Q: What is the target, and where does the binder sit on it?

A: The target is a ribonuclease family protein from Janthinobacterium. The site spans one of its helices, the loop that follows, and nearby strand and loop residues toward the C-terminus. All structures and binding outcomes here are predicted; none is measured.

Q: The target sequence is: MKAKRATLSLCLIAVSALFSSYSYAAKIPDCGKREPSKTLPTPQDSEYDAYRNAKTKAVAGGPGNTVFNNNEGRLPAAGKNEVYYEYYLGIGGDGGAGSHRAVLLVQTSGKRKLVQRYYTQDHYASFCSLKN

The starting design, a 78-residue minibinder, is: GLDPDEKEIYQTTREYLRQNRRRVQQNGGQPQQEERQLRGLGGEERRRAEQQNRENRQYIRELQALLRRLEEEERQQQ

Structure prediction before any mutation:
Amino acid sequence: MKAKRATLSLCLIAVSALFSSYSYAAKIPDCGKREPSKTLPTPQDSEYDAYRNAKTKAVAGGPGNTVFNNNEGRLPAAGKNEVYYEYYLGIGGDGGAGSHRAVLLVQTSGKRKLVQRYYTQDHYASFCSLKN
Amino acid sequence: GLDPDEKEIYQTTREYLRQNRRRVQQNGGQPQQEERQLRGLGGEERRRAEQQNRENRQYIRELQALLRRLEEEERQQQ
Repeated sequence: MKAKRATLSLCLIAVSALFSSYSYAAKIPDCGKREPSKTLPTPQDSEYDAYRNAKTKAVAGGPGNTVFNNNEGRLPAAGKNEVYYEYYLGIGGDGGAGSHRAVLLVQTSGKRKLVQRYYTQDHYASFCSLKN
Repeated sequence: GLDPDEKEIYQTTREYLRQNRRRVQQNGGQPQQEERQLRGLGGEERRRAEQQNRENRQYIRELQALLRRLEEEERQQQ
């Protein structure tokens, strides 16, 4: 009675792990000190300046706002009248778009408002919440 | 009234427009100045520059509209 039970146990474990992963709602921690830099790449043209400009674009509206679809579900689902927008923050080190982004949740009906502010340093693999 | 982000946006946008008003108006409101800037550029390079200028003008209009909207929101006190 030794050889056949291990295969069934592995299948059950794998199925359970997949279901747990799919049903898990990610909690978004506060960024704390991990925030857009006020000095990199330069104090005059910093990651924080790019973030401030992103907030301005998000609240202003118009064509300069790129939709973030949240297809992997790492952020909370946008509500009925809310849209996520994404913005490059310019820190990559390789001359390209880099891995640092802001993702901003905007209420688009009624008075346009910034609802939530998310920051990633790893190209959308993980996020933290920025304060008002 | 305005929330903290809206206050920051208002202050920084107002200062940006103040510091750049002369430069932006000269580029966008003076067709002869834009023509001089573009003279000598090749076809594709010229097209990119013209598109950039149009986008800059549109962005300035959007920022001006944003400031007016935020000022109205503050006055309404809802």

Each round compares one replacement with the incumbent, the best design so far. How does I9V fare?

A: It is predicted to diminish binding. Ile9, in the binder's first helix, rests against the target's Lys55, Thr56 and Val59, whereas the valine variant cannot be placed reliably. Valine is one carbon smaller and probably fills that space less well.

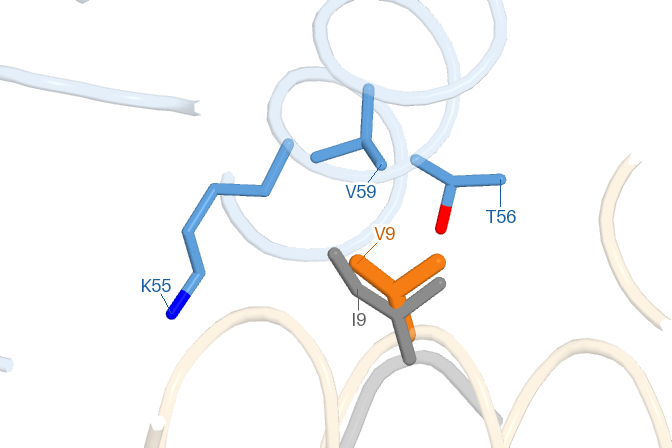
I9V beside target Lys55, Thr56 and Val59, with the old side chain gray, the new one orange and target residues blue. Dashes in these pictures mark polar contacts in a single prediction; the description keeps to bonds found in a majority of the models.

Q: What about D5W?

A: It comes out far behind in the prediction. Asp5, in helix 1, forms salt bridges with target Lys55 and Arg117 and lies against Asn132. Tryptophan brings bulk and no charge, either of which could explain why no dependable complex emerges.

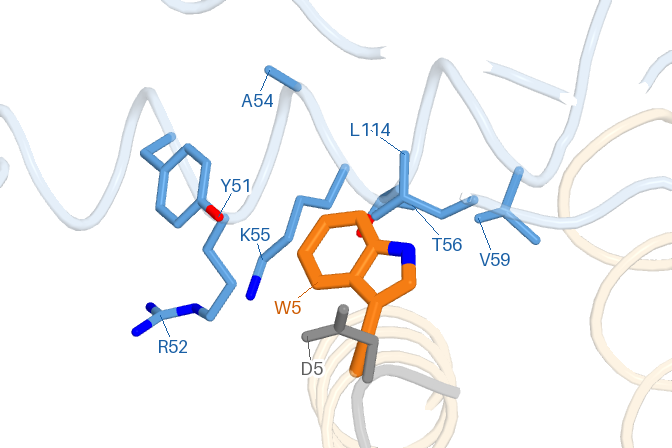
D5W laid onto the incumbent's pose, near target residues including Tyr51, Lys55 and Leu114.

Q: And L63D, in helix 3?

A: This is predicted to be very harmful. Leu63 only grazes the target's Thr56, yet with aspartate the binder's placement becomes uncertain. So light a contact hardly explains it; perhaps a charge here disturbs the binder's own packing.

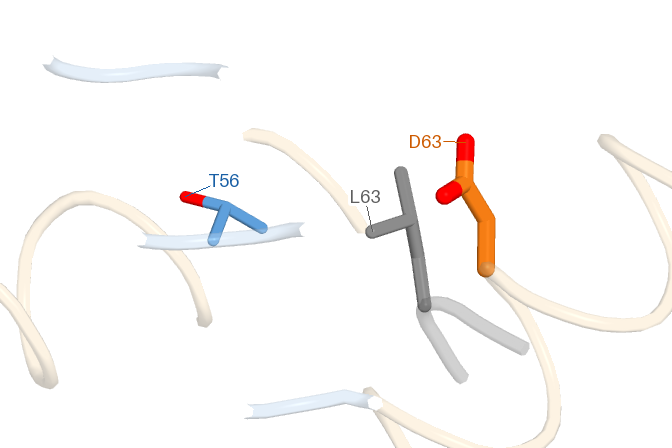
L63D overlaid on the incumbent's pose, beside target Thr56.

Q: What does D3Y do?

A: It is predicted to diminish binding greatly. Asp3, in a binder loop, pairs with the target's Lys113. Neutral tyrosine cannot form that salt bridge, which may be why the variant finds no clear position.

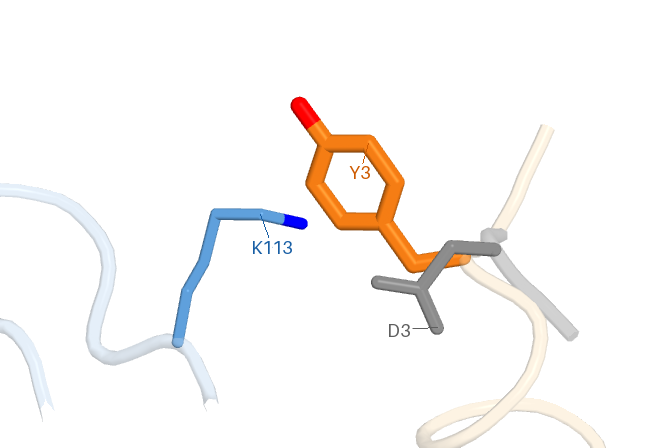
D3Y laid onto the incumbent's pose, next to target Lys113.

Q: How about E8A?

A: The prediction puts it far behind. From helix 1, Glu8 hydrogen-bonds to target Tyr48, leans on Arg52 and makes a salt bridge with Lys55. Alanine has neither the reach nor the carboxylate, a likely reason that no convincing binding arrangement appears.

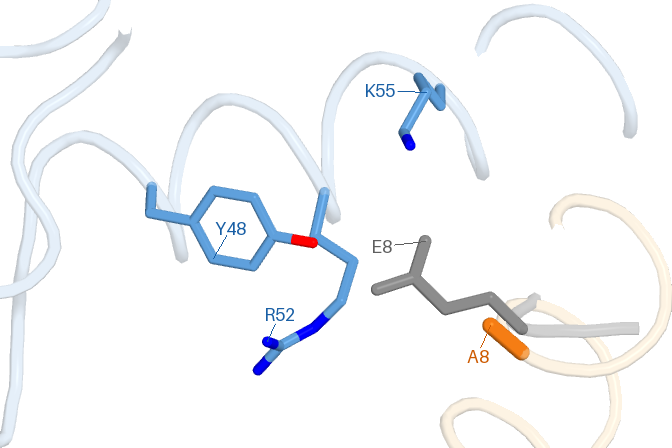
E8A superimposed on the incumbent's pose, with target Tyr48, Arg52 and Lys55.

Q: What happens with D5N?

A: It is predicted to be very harmful, leaving the complex poorly defined. Asparagine is about the size of aspartate but cannot make its salt bridges to target Lys55 and Arg117. That suggests charge matters here even when no bulk is added.

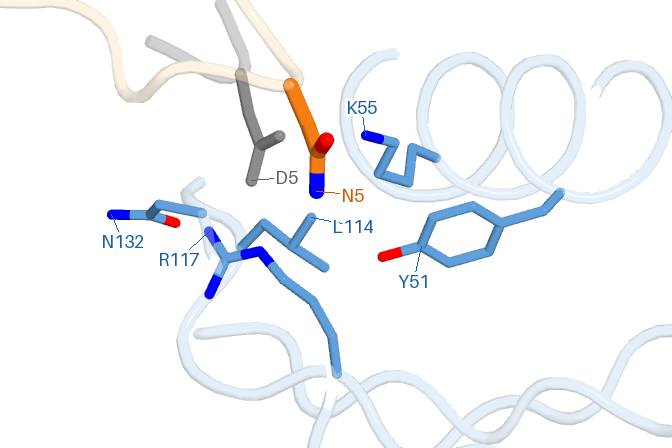
D5N laid onto the incumbent's pose, near target Lys55, Arg117 and Asn132.

Q: And Y59H?

A: It comes out far behind in the prediction. The binder's Tyr59, in helix 3, just brushes target Thr56 and Lys57, and the histidine variant has no trustworthy placement. Those faint contacts leave the size of the loss unexplained.

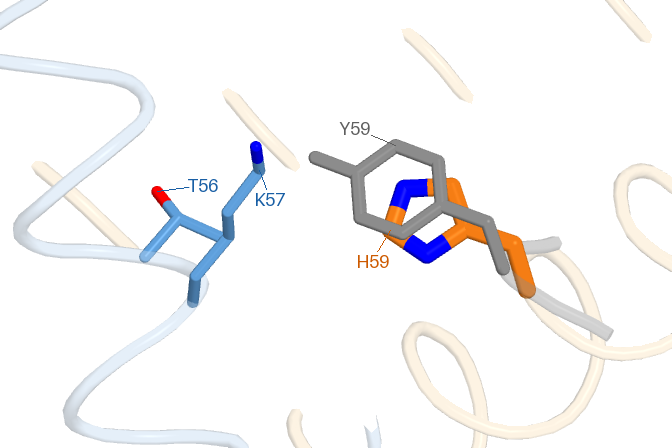
Y59H beside target Thr56 and Lys57.

Q: How does L66F compare?

A: A large drop in binding is predicted. Leu66, in helix 3, nestles against the target's Val59 and Ala60; with phenylalanine, no clear fit is found. Both side chains are hydrophobic, so the larger, rigid ring probably suits this small patch poorly.

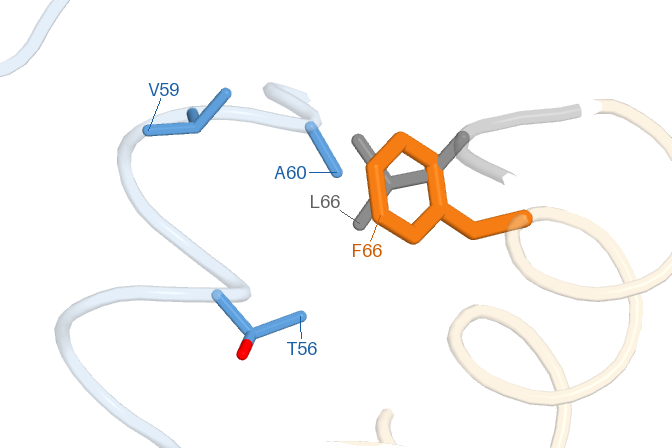
L66F with target Thr56, Val59 and Ala60.

Q: What about D5T?

A: Threonine is predicted to diminish binding sharply. The well-defined pairing of Asp5 with target Lys55 and Arg117 gives way to an uncertain complex. Tryptophan, asparagine and threonine differ in shape but are all neutral, which points to lost charge. The starting design remains the incumbent.

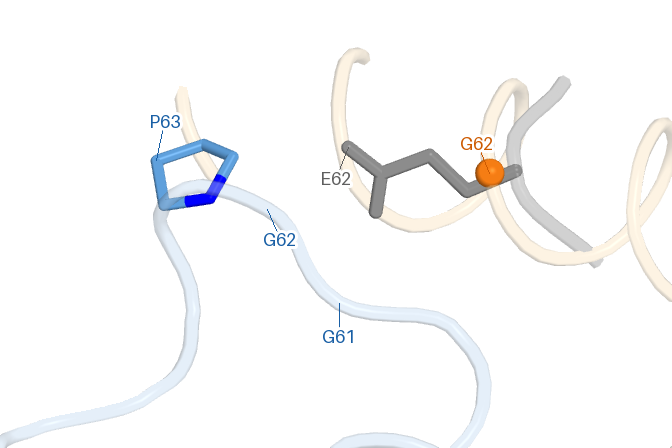
E62G beside target Gly61, Gly62 and Pro63.

Q: And E62G, which precedes D5T in the order of rounds and faces the same incumbent?

A: It is predicted to be very harmful. Glu62, in helix 3, skims the target loop at Gly61, Gly62 and Pro63, and the glycine variant cannot be positioned with any certainty. Little contact is at stake, so glycine's tendency to loosen helices may be responsible.

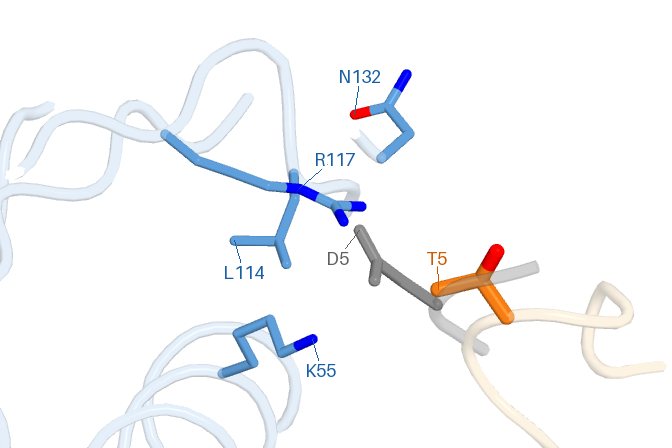
D5T with target Lys55, Leu114, Arg117 and Asn132.

Q: What does Y16I do?

A: It is predicted to boost binding greatly, and the variant becomes the incumbent. Tyr16, in helix 1, has no consistent target contact, while isoleucine lightly meets target Asn53 and Thr56. Elsewhere, binder Thr12 gains packing against target Thr56, and binder Glu62 against target Ala60, although binder Arg69 loses its hydrogen bond to the backbone of target Val59. The smaller side chain may let both helices settle more snugly.

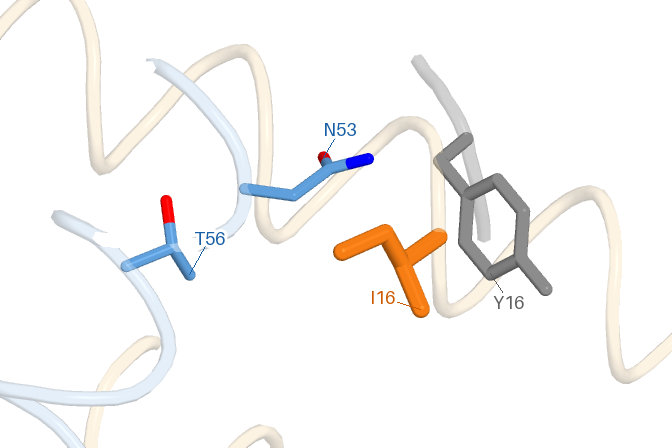
Y16I near target Asn53 and Thr56.

Q: With Y16I in place, how does Y59R fare?

A: It falls far behind in the prediction. In this incumbent, Tyr59 lies against the target's Lys57; with arginine, the binder has no reliable position. Like charges may repel, but since histidine also fares badly, losing the tyrosine ring is the simpler shared explanation.

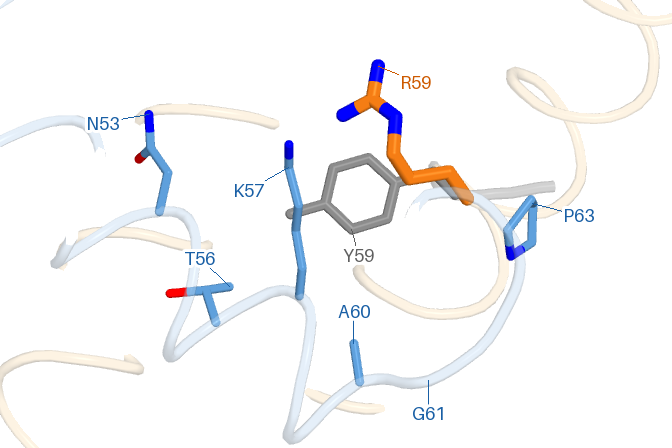
Y59R among target residues including Thr56, Lys57 and Ala60.

Q: And A65K?

A: It is predicted to be helpful and is carried forward with Y16I. Neither alanine nor lysine at this helix 3 position keeps in contact with the target, though binder Glu55 now meets target Pro63. Any benefit seems indirect, and the contacts do not establish its cause.

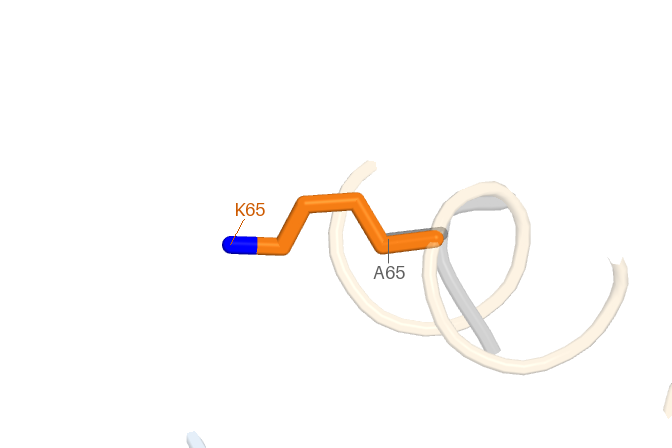
A65K on the binder, with no target residue close enough to draw.

Q: What happens with E73W?

A: It is predicted to diminish binding greatly. Glu73, in helix 3, forms a salt bridge with target Lys111 in the incumbent, whereas tryptophan only rests against that lysine. The binder also shifts: its Asp5 leaves target Asn132, its Glu15 loses a salt bridge to target Arg52, and its Glu55 leaves target Pro63. The charge pair may help keep the whole interface aligned.

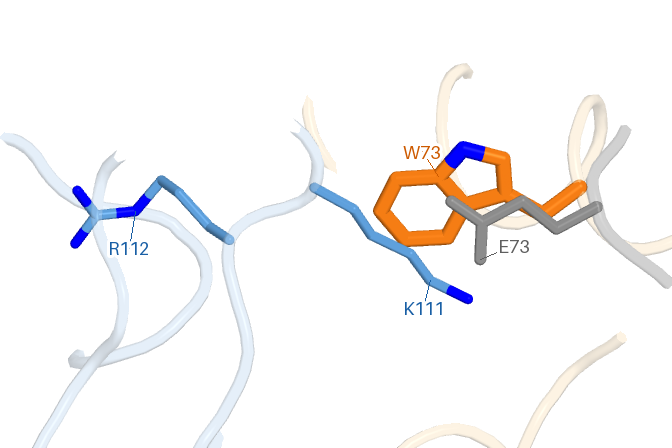
E73W beside target Lys111 and Arg112.

Q: How about Y10L?

A: It comes out ahead in the prediction and joins Y16I/A65K. Neither the old nor the new side chain at this helix 1 position engages the target consistently, so the contacts offer no explanation. Leucine favors helices and might steady the binder itself.

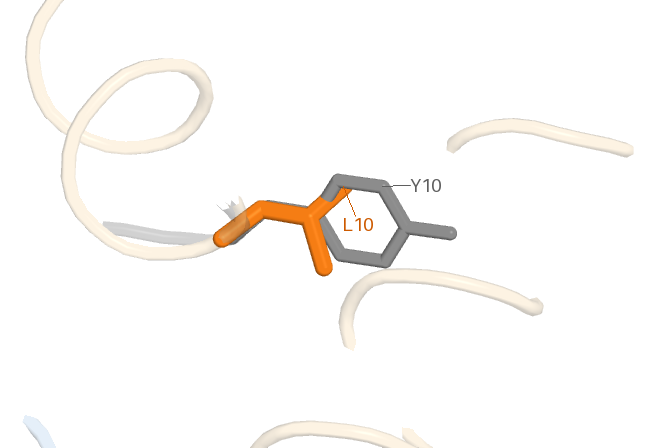
Y10L on the binder, with no target residue near enough to show.

Q: And T12E?

A: This replacement is predicted to be harmful, so the incumbent stands. Thr12 hydrogen-bonds to target Arg52 and sits against Thr56. Glutamate instead lies along Arg52 and forms a salt bridge with target Lys55, while binder Glu15 loses its bridge to Arg52. The new charge pair apparently does not repay what is given up.

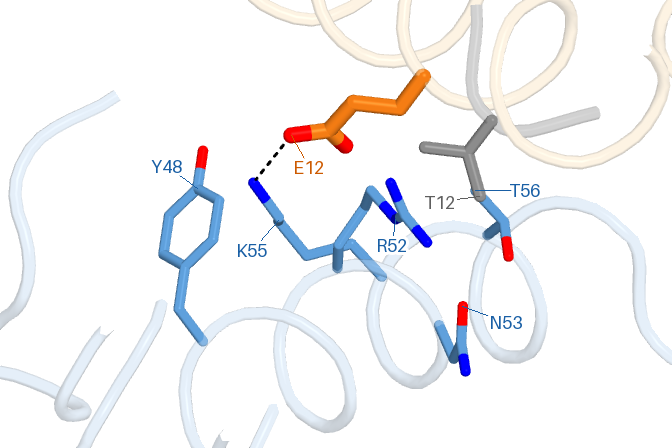
T12E with target Tyr48, Arg52, Asn53, Lys55 and Thr56.

Q: Which design is best overall?

A: Y10L/Y16I/A65K, which comes out far ahead of the start in the prediction and has a confidently modelled interface. Its sequence is: GLDPDEKEILQTTREILRQNRRRVQQNGGQPQQEERQLRGLGGEERRRAEQQNRENRQYIRELQKLLRRLEEEERQQQ

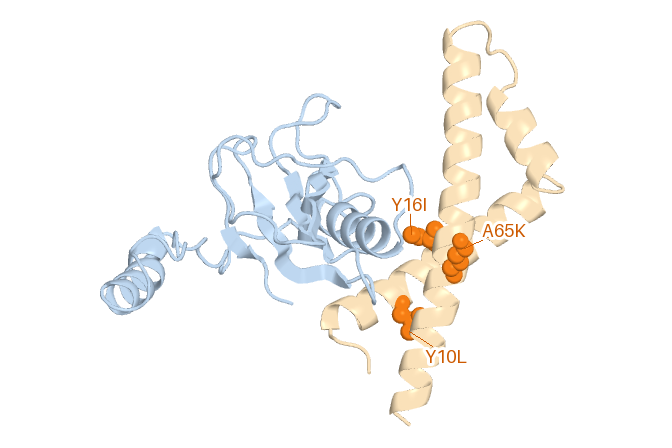
The whole final complex, with the target pale blue, the binder pale orange and the Y10L/Y16I/A65K side chains as orange spheres.

Q: What does this target want from a binder?

A: The predictions favor acidic side chains facing its lysines and arginines. Binder Asp5 pairs with target Lys55 and Arg117, binder Glu8 with Lys55, and binder Glu73 with Lys111. Binder Asp3, which pairs with target Lys113 at the start, is also worth keeping. Binder Glu15 reaches target Arg52, though no round tests it directly.

Among those charges, the predictions favor closely fitted packing: binder Ile9 and Leu66 around target Val59, the small, polar binder Thr12 at target Arg52 and Thr56, and binder Tyr59 along target Lys57. At the edge of the interface or away from it, they prefer Ile16, Leu10 and Lys65 in the binder.

They disfavor neutralizing the paired acids, shrinking Ile9, enlarging Leu66, exchanging Tyr59 for histidine or arginine, and putting glycine at binder position 62 or aspartate at 63. Even on so basic a surface, an extra acid can cost more than it adds, as T12E suggests.